Editing a minibinder against an SCP2 domain-containing protein

The target is an SCP2 domain-containing protein from Cannabaceae.

Target sequence: MATSLQIKPETLFDLMKQHFETQEGKQLCNKVNLVFQLNLAPKKIGVDEISYIIDFKNRNVFKGKLEGEEKPDVTFSFKEDDFMRIALRKLNPQVAFMRGLVKVKGSLTAAQKFSPEIFPKFPVSKL

Starting binder sequence: SVEKEKDMQGIKDLIIAALNAPKPLSKDTSQQIIVRIFFFFKYYMPGSPFLKELLELYEKFEAAETKEEVKAGSKEFAKLMRRILAFLRSQ

All structures and binding effects described here come from computational prediction rather than measurement.

Q: How does the starting binder, the first baseline, respond to p.Glu5Arg, p.Asp28Ser, p.Gln32Asn and p.Phe61Leu?

A: The variant is predicted to bind far worse and cannot be placed reliably on the target. In the baseline, binder Asp28 forms a salt bridge with target Lys103, while binder Gln32 lies against that lysine and hydrogen-bonds to the target's Val104 backbone. Serine lacks the charge and asparagine may lack the reach, though no edit can be singled out.

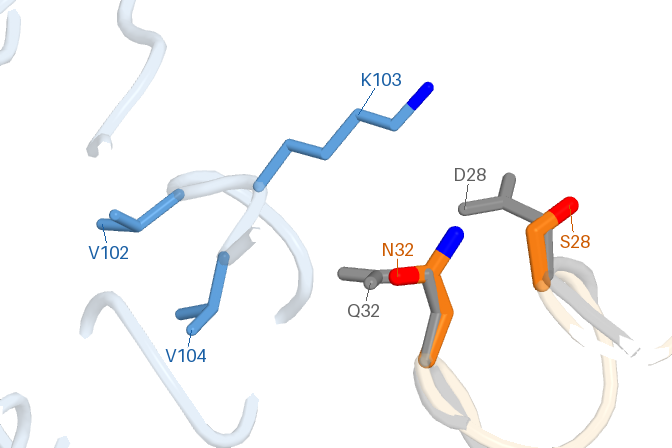
The edits p.Gln32Asn and p.Asp28Ser are overlaid on the baseline pose, with old side chains gray, new ones orange and target Val102, Lys103 and Val104 blue. Dashes in these pictures mark polar contacts in a single prediction; some don't hold up in repeat predictions, and the text doesn't count them.

Q: What follows from p.Glu5Arg, p.Arg36Gln, p.Lys71Arg and p.Ala72Glu?

A: The combination is computed to be highly favorable, and all four edits enter the baseline. Only binder position 36 contacts the target steadily, and glutamine, like arginine, hydrogen-bonds to the target's Met98 backbone and rests against Met98 and Gly100. Binder Asp7 and Phe39 gain contact with Met98, while the salt bridge to target Lys103 disappears. Closer packing around Met98 may help, but the contacts do not identify the responsible edit.

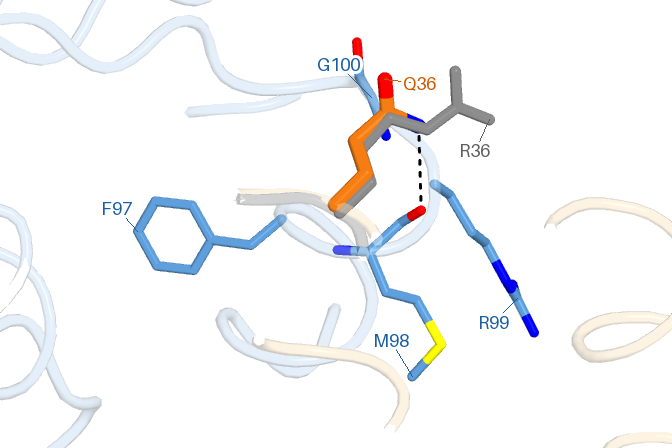
The edit p.Arg36Gln appears beside target Met98, Arg99 and Gly100.

Q: What do p.Asp7Ile, p.Gln32Trp, p.Phe39Val and p.Leu55Phe do together?

A: Predicted binding is much worse, and the pose changes. Binder Phe39 spans target Gln94, Phe97, Met98, Leu108 and Gln112, whereas valine reaches only Phe97 and Leu108. Binder position 7 loses its salt bridge to target Arg99, and position 32 its bond to target Val104. These interactions probably help orient the binder.

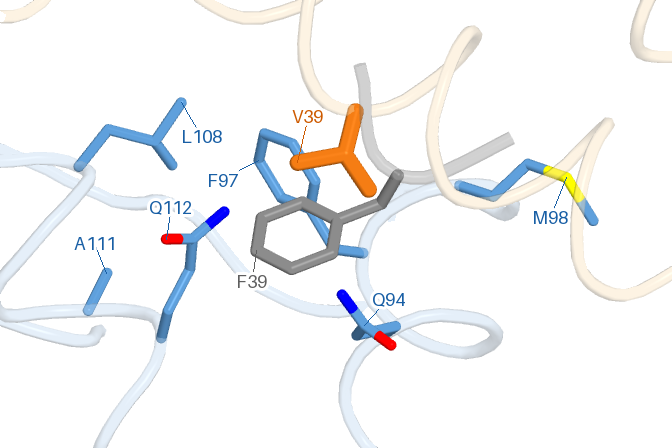
The edit p.Phe39Val appears among target Gln94, Phe97, Met98 and Leu108.

Q: How does a variant with p.Gln36Leu and p.Glu59Met fare?

A: It is computed to be strongly unfavorable, with no dependable binding arrangement. Leucine's side chain cannot supply the hydrogen bond from binder Gln36 to the target's Met98 backbone. That seems the likelier cause, since binder Glu59 only grazes target Thr109.

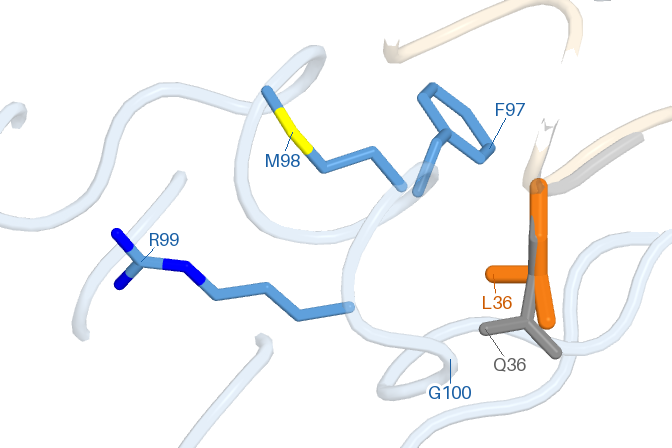
The edit p.Gln36Leu is overlaid on the baseline pose near target Met98 and Gly100.

Q: What about p.Asp7Phe, p.Gln36Leu, p.Phe38Lys and p.Phe40Met?

A: This variant is predicted to bind far worse, and its placement is uncertain. It removes the binder groups that pair with target Arg99 and the Met98 backbone, along with rings covering target Leu108, Gln112 and Met98. Any of these losses could contribute.

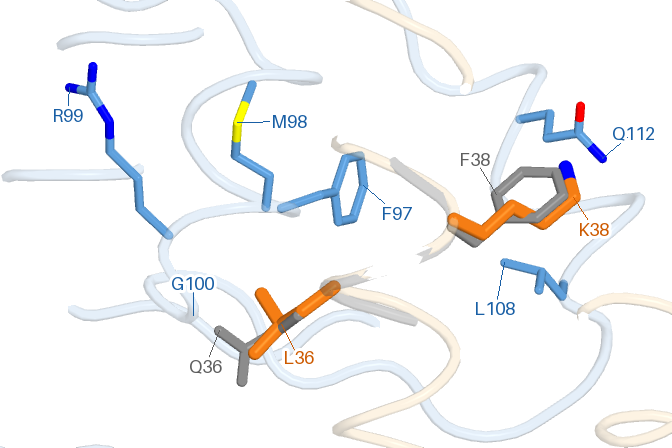
The edits p.Gln36Leu and p.Phe38Lys are overlaid on the baseline pose near target Met98, Leu108 and Gln112.

Q: What does p.Gln32Trp do alone?

A: The edit is computed to be very unfavorable and leaves no trustworthy pose. Binder Gln32 meets a target strand, touching Lys103 and bonding to the Val104 backbone. A bulky indole probably cannot fit where the slender amide does.

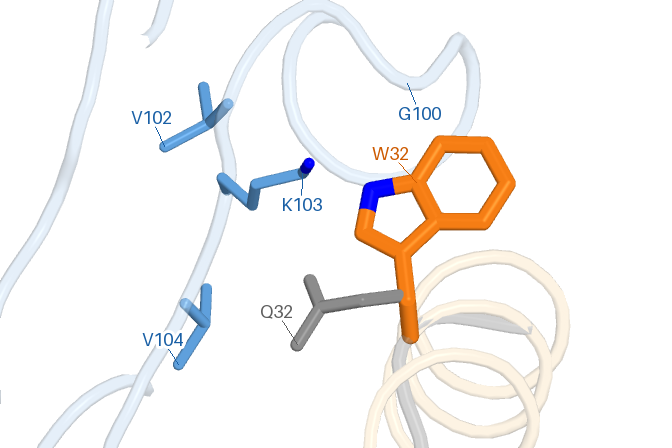
The edit p.Gln32Trp is overlaid on the baseline pose near target Lys103 and Val104.

Q: How does p.Gln36His compare with the baseline?

A: It is predicted to bind much worse. Binder His36 still touches target Gly100 but loses both the packing and the backbone hydrogen bond at target Met98. Polarity alone seems insufficient, as the ring may hold its hydrogen-bond donor out of position.

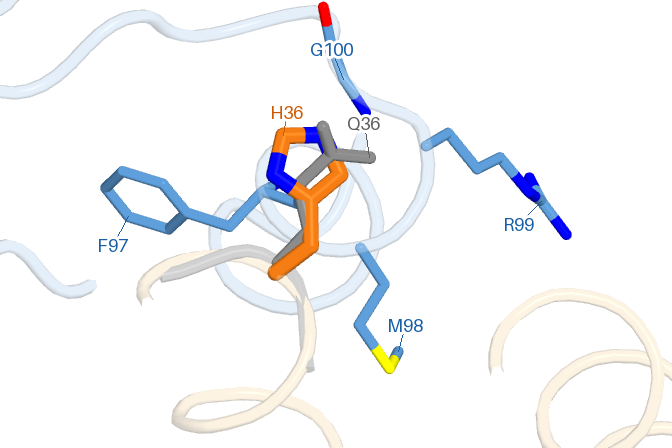
The edit p.Gln36His appears beside target Met98 and Gly100.

Q: What results from p.Phe39Leu with p.Tyr58Ile?

A: The pair is computed to be highly unfavorable, with the docking left unresolved. Leucine offers less surface than binder Phe39 to the patch around target Phe97. Isoleucine lacks the ring and hydroxyl of binder Tyr58, which lies against target Leu108 and bonds to the Gly106 backbone. Either change could be responsible.

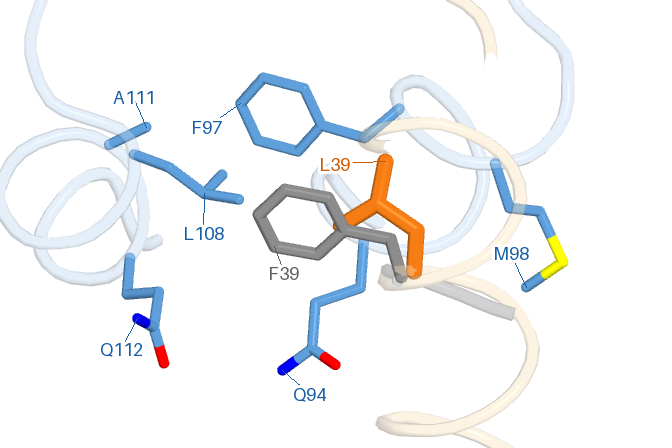
The edit p.Phe39Leu is overlaid on the baseline pose near target Phe97, Met98 and Leu108.

Q: What is the effect of p.Phe38Ala, p.Lys42Met, p.Tyr43Phe and p.Glu62Asp?

A: Binding is predicted to be far worse. Binder Ala38 gives up contact with target Leu108 and Gln112, binder Met42 touches Gln112 without lysine's hydrogen bond, and binder Phe39 also loses Gln112. Binder Phe43 keeps tyrosine's contacts, and Asp62 loses only marginal ones, so the cost plausibly arises around target Gln112 and Leu108.

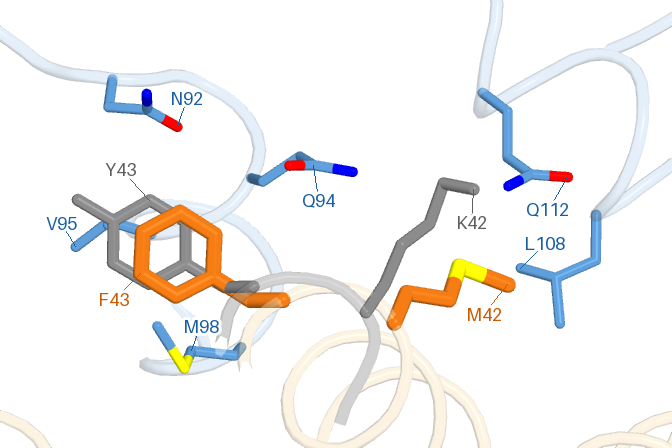
The edits p.Tyr43Phe and p.Lys42Met appear with target Gln94, Val95, Met98 and Gln112.

Q: How do p.Gln32Asp, p.Phe39Val, p.Phe40Tyr and p.Tyr43Thr affect the binder?

A: Together they are computed to be strongly unfavorable, and no reliable complex emerges. Aspartate is shorter than binder Gln32 and lacks its amide for bonding to target Val104. Binder positions 39 and 43 also lose rings that cover target Gln94 and Met98. The individual effects cannot be separated.

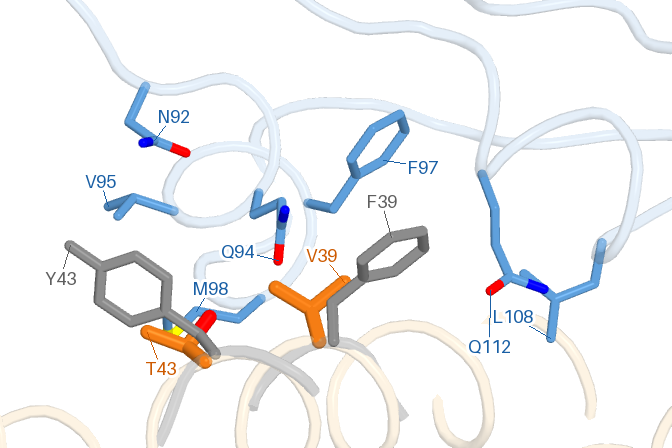
The edits p.Phe39Val and p.Tyr43Thr are overlaid on the baseline pose near target Gln94, Val95, Phe97 and Met98.

Q: What happens with p.Phe38Glu and p.Phe39Leu?

A: The variant is predicted to bind much worse. Both binder phenylalanines cover target Leu108 and Gln112, but Glu38 merely brushes Gln112, and Leu39 retains only target Gln94, Phe97 and Met98. Reduced hydrophobic cover on Leu108 may outweigh a new hydrogen bond from binder Gln32 to the target's Val102 backbone.

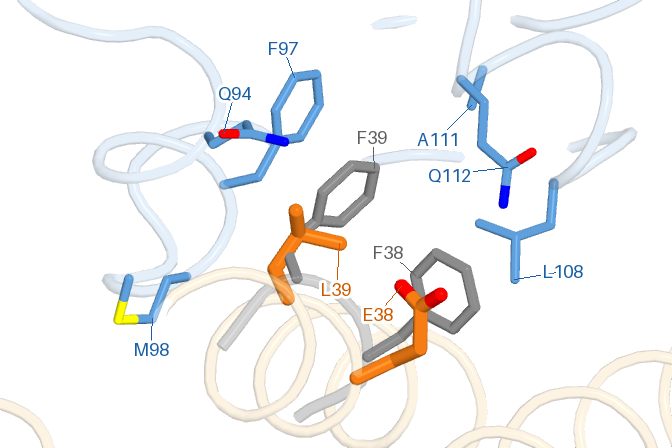
The edits p.Phe39Leu and p.Phe38Glu appear with target Phe97, Leu108 and Gln112.

Q: How does p.Glu62Gln with p.Gly73Leu fare?

A: This variant is predicted to bind better and becomes the baseline. Binder Gln62 settles against target Gly106, which glutamate only skims. Binder Asp28 gains a salt bridge with target Lys105, and binder Gln32 bonds to the target's Val102 backbone. Binder Leu73 has no lasting target contact, but replacing glycine might stabilize its helix.

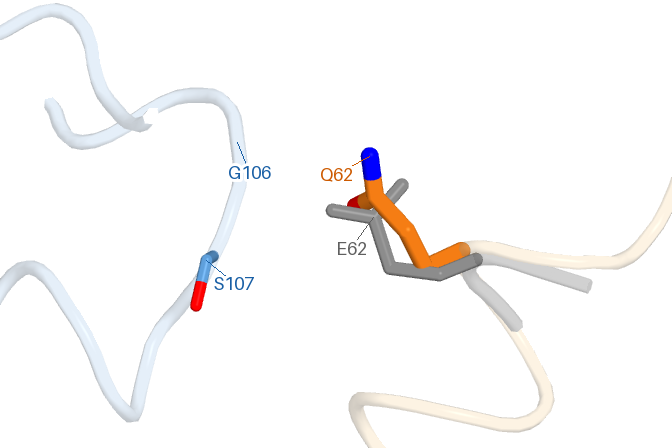
The edit p.Glu62Gln appears beside target Gly106 and Ser107.

Q: What does p.Glu59Asn do?

A: It is computed to be favorable and is carried into the baseline. Binder Glu59 lightly touches target Leu108 and Thr109, whereas asparagine makes no steady contact, and the salt bridge to target Lys105 disappears. The contacts do not explain the gain.

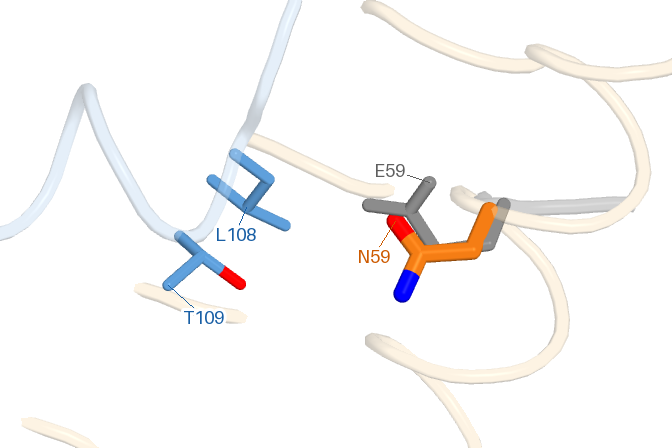
The edit p.Glu59Asn appears near target Leu108 and Thr109.

Q: What follows from p.Leu55Val?

A: Predicted binding is about the same, so the baseline stays. The shorter binder side chain nearly loses target Leu108, while binder Asp28 regains its salt bridge with target Lys105. These changes may offset each other, or both may be minor.

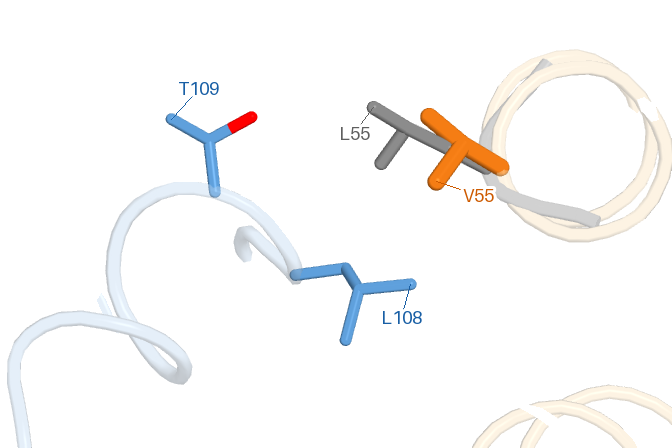
The edit p.Leu55Val appears near target Leu108 and Thr109.

Q: What happens when p.Gln36Arg restores the starting residue?

A: The edit is computed to be roughly neutral and is not kept. Binder Arg36 preserves glutamine's contacts, including the bond to the target's Met98 backbone, and also touches target Arg99. Either flexible donor seems to serve, suggesting that the earlier gain involving p.Arg36Gln owes much to its companion edits.

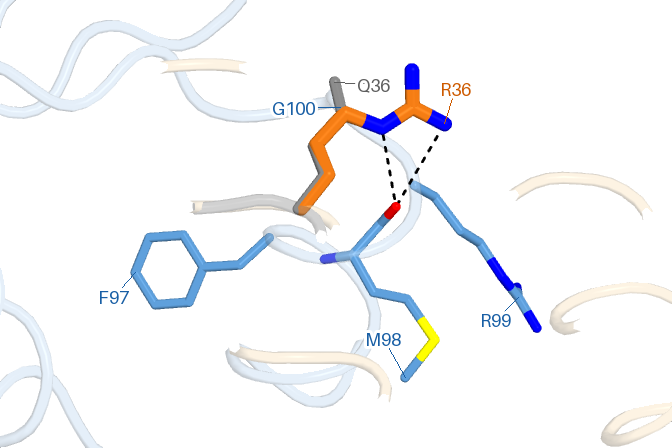
The edit p.Gln36Arg appears beside target Met98, Arg99 and Gly100.

Q: And p.Gln36Arg together with p.Gln62Glu?

A: The variant is predicted to bind about as well as the baseline, which stands. Binder Arg36 again bonds to target Met98, and binder Glu62 meets target Gly106 as glutamine does. This points indirectly to p.Gly73Leu as the useful partner of p.Glu62Gln.

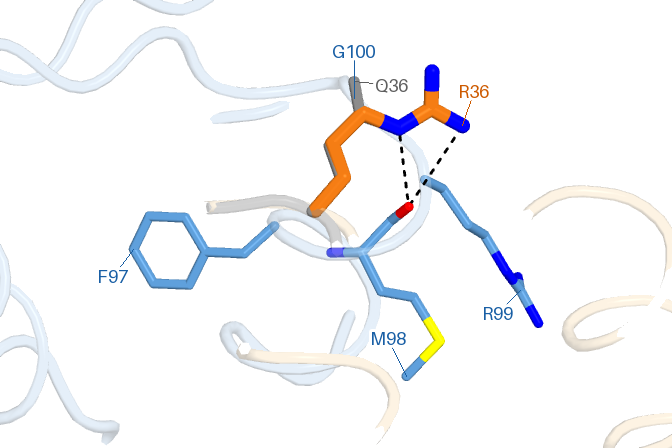
The edit p.Gln36Arg is drawn with target Phe97, Met98, Arg99 and Gly100.

Q: What do p.Gln36Tyr and p.Tyr58Phe produce?

A: They are computed to be very unfavorable. Binder Tyr36 keeps only target Gly100, and binder Phe58 only target Leu108. The hydrogen bonds to the target's Met98 and Gly106 backbones both vanish. Given the histidine result, position 36 alone might account for the drop.

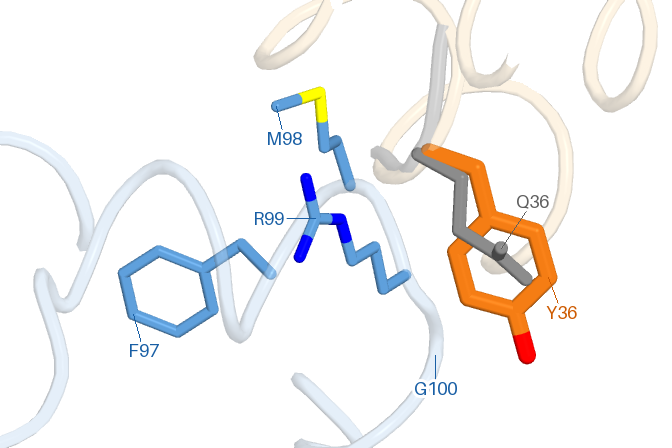
The edit p.Gln36Tyr appears beside target Met98 and Gly100.

Q: How does the binder respond to p.Tyr43Arg?

A: Little changes in predicted binding, and the baseline keeps tyrosine. Binder Tyr43 lies across target Gln94, Val95 and Met98, while arginine retains only Val95. The ring appears dispensable, perhaps because other binder aromatics also cover Met98.

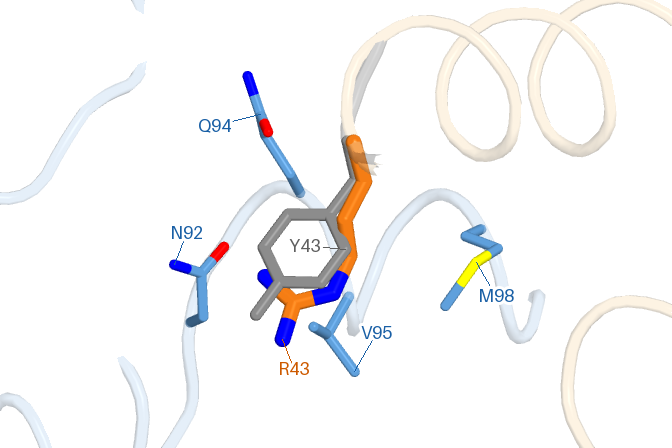
The edit p.Tyr43Arg appears with target Gln94, Val95 and Met98.

Q: What is the effect of p.Leu55Lys?

A: It is computed to be about neutral and is not adopted. Binder Lys55 rests against target Leu108 as leucine does and adds a hydrogen bond to target Thr109. Its hydrocarbon stem may stand in for leucine, while competition from water could limit the new bond's value.

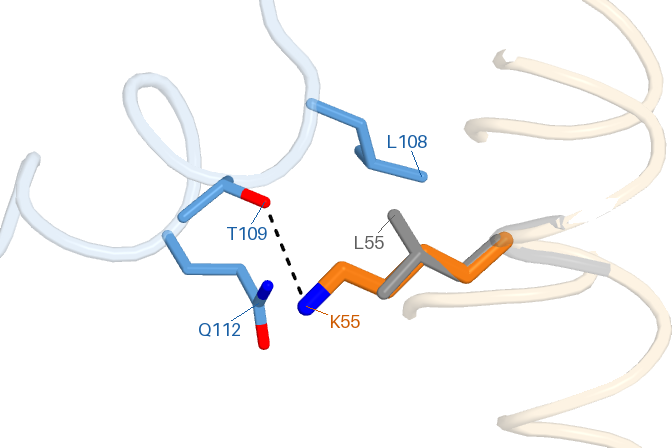
The edit p.Leu55Lys appears near target Leu108, Thr109 and Gln112.

The best design overall carries p.Glu5Arg, p.Arg36Gln, p.Glu59Asn, p.Glu62Gln, p.Lys71Arg, p.Ala72Glu and p.Gly73Leu. It is predicted to bind far better than the starting binder, with a confidently modelled interface.

Final binder sequence: SVEKRKDMQGIKDLIIAALNAPKPLSKDTSQQIIVQIFFFFKYYMPGSPFLKELLELYNKFQAAETKEEVRELSKEFAKLMRRILAFLRSQ

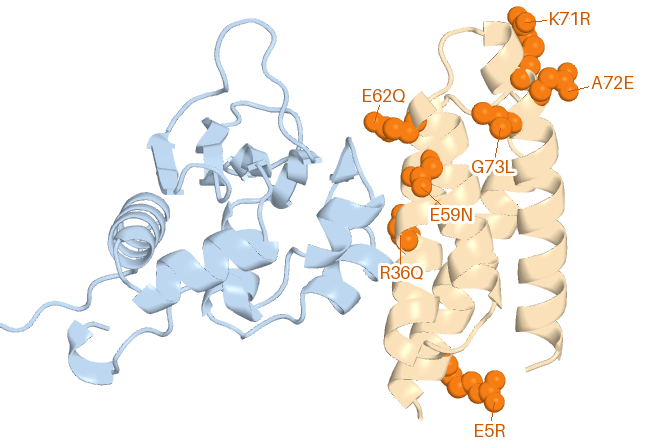
The whole complex shows the target in pale blue and the binder in pale orange, with side chains that differ from the start as orange spheres.

Against this target, the predictions favor an aromatic binder face over target Phe97, Met98, Leu108 and Gln112. Binder Phe38 and Phe39 appear central, with Phe40 and Tyr44 adding cover on Met98. Every variant that removes the ring at 38 or 39 is predicted to bind far worse, although neither position is edited alone.

The predictions also favor hydrogen bonds to the target backbone, from glutamine at binder position 32 to Val104 and from glutamine or arginine at position 36 to Met98. They argue against tryptophan at 32 and histidine at 36, and less directly against shortening 32 or placing leucine or tyrosine at 36. Combined edits suggest keeping binder Asp7, Lys42 and Tyr58 for their respective links to target Arg99, Gln112 and Gly106.

Binder position 43 tolerates arginine, 55 valine or lysine, and 62 glutamate or glutamine. The predicted gains come from variants that preserve the aromatic face and the backbone bonds while mostly changing residues at the edge of the interface or outside it.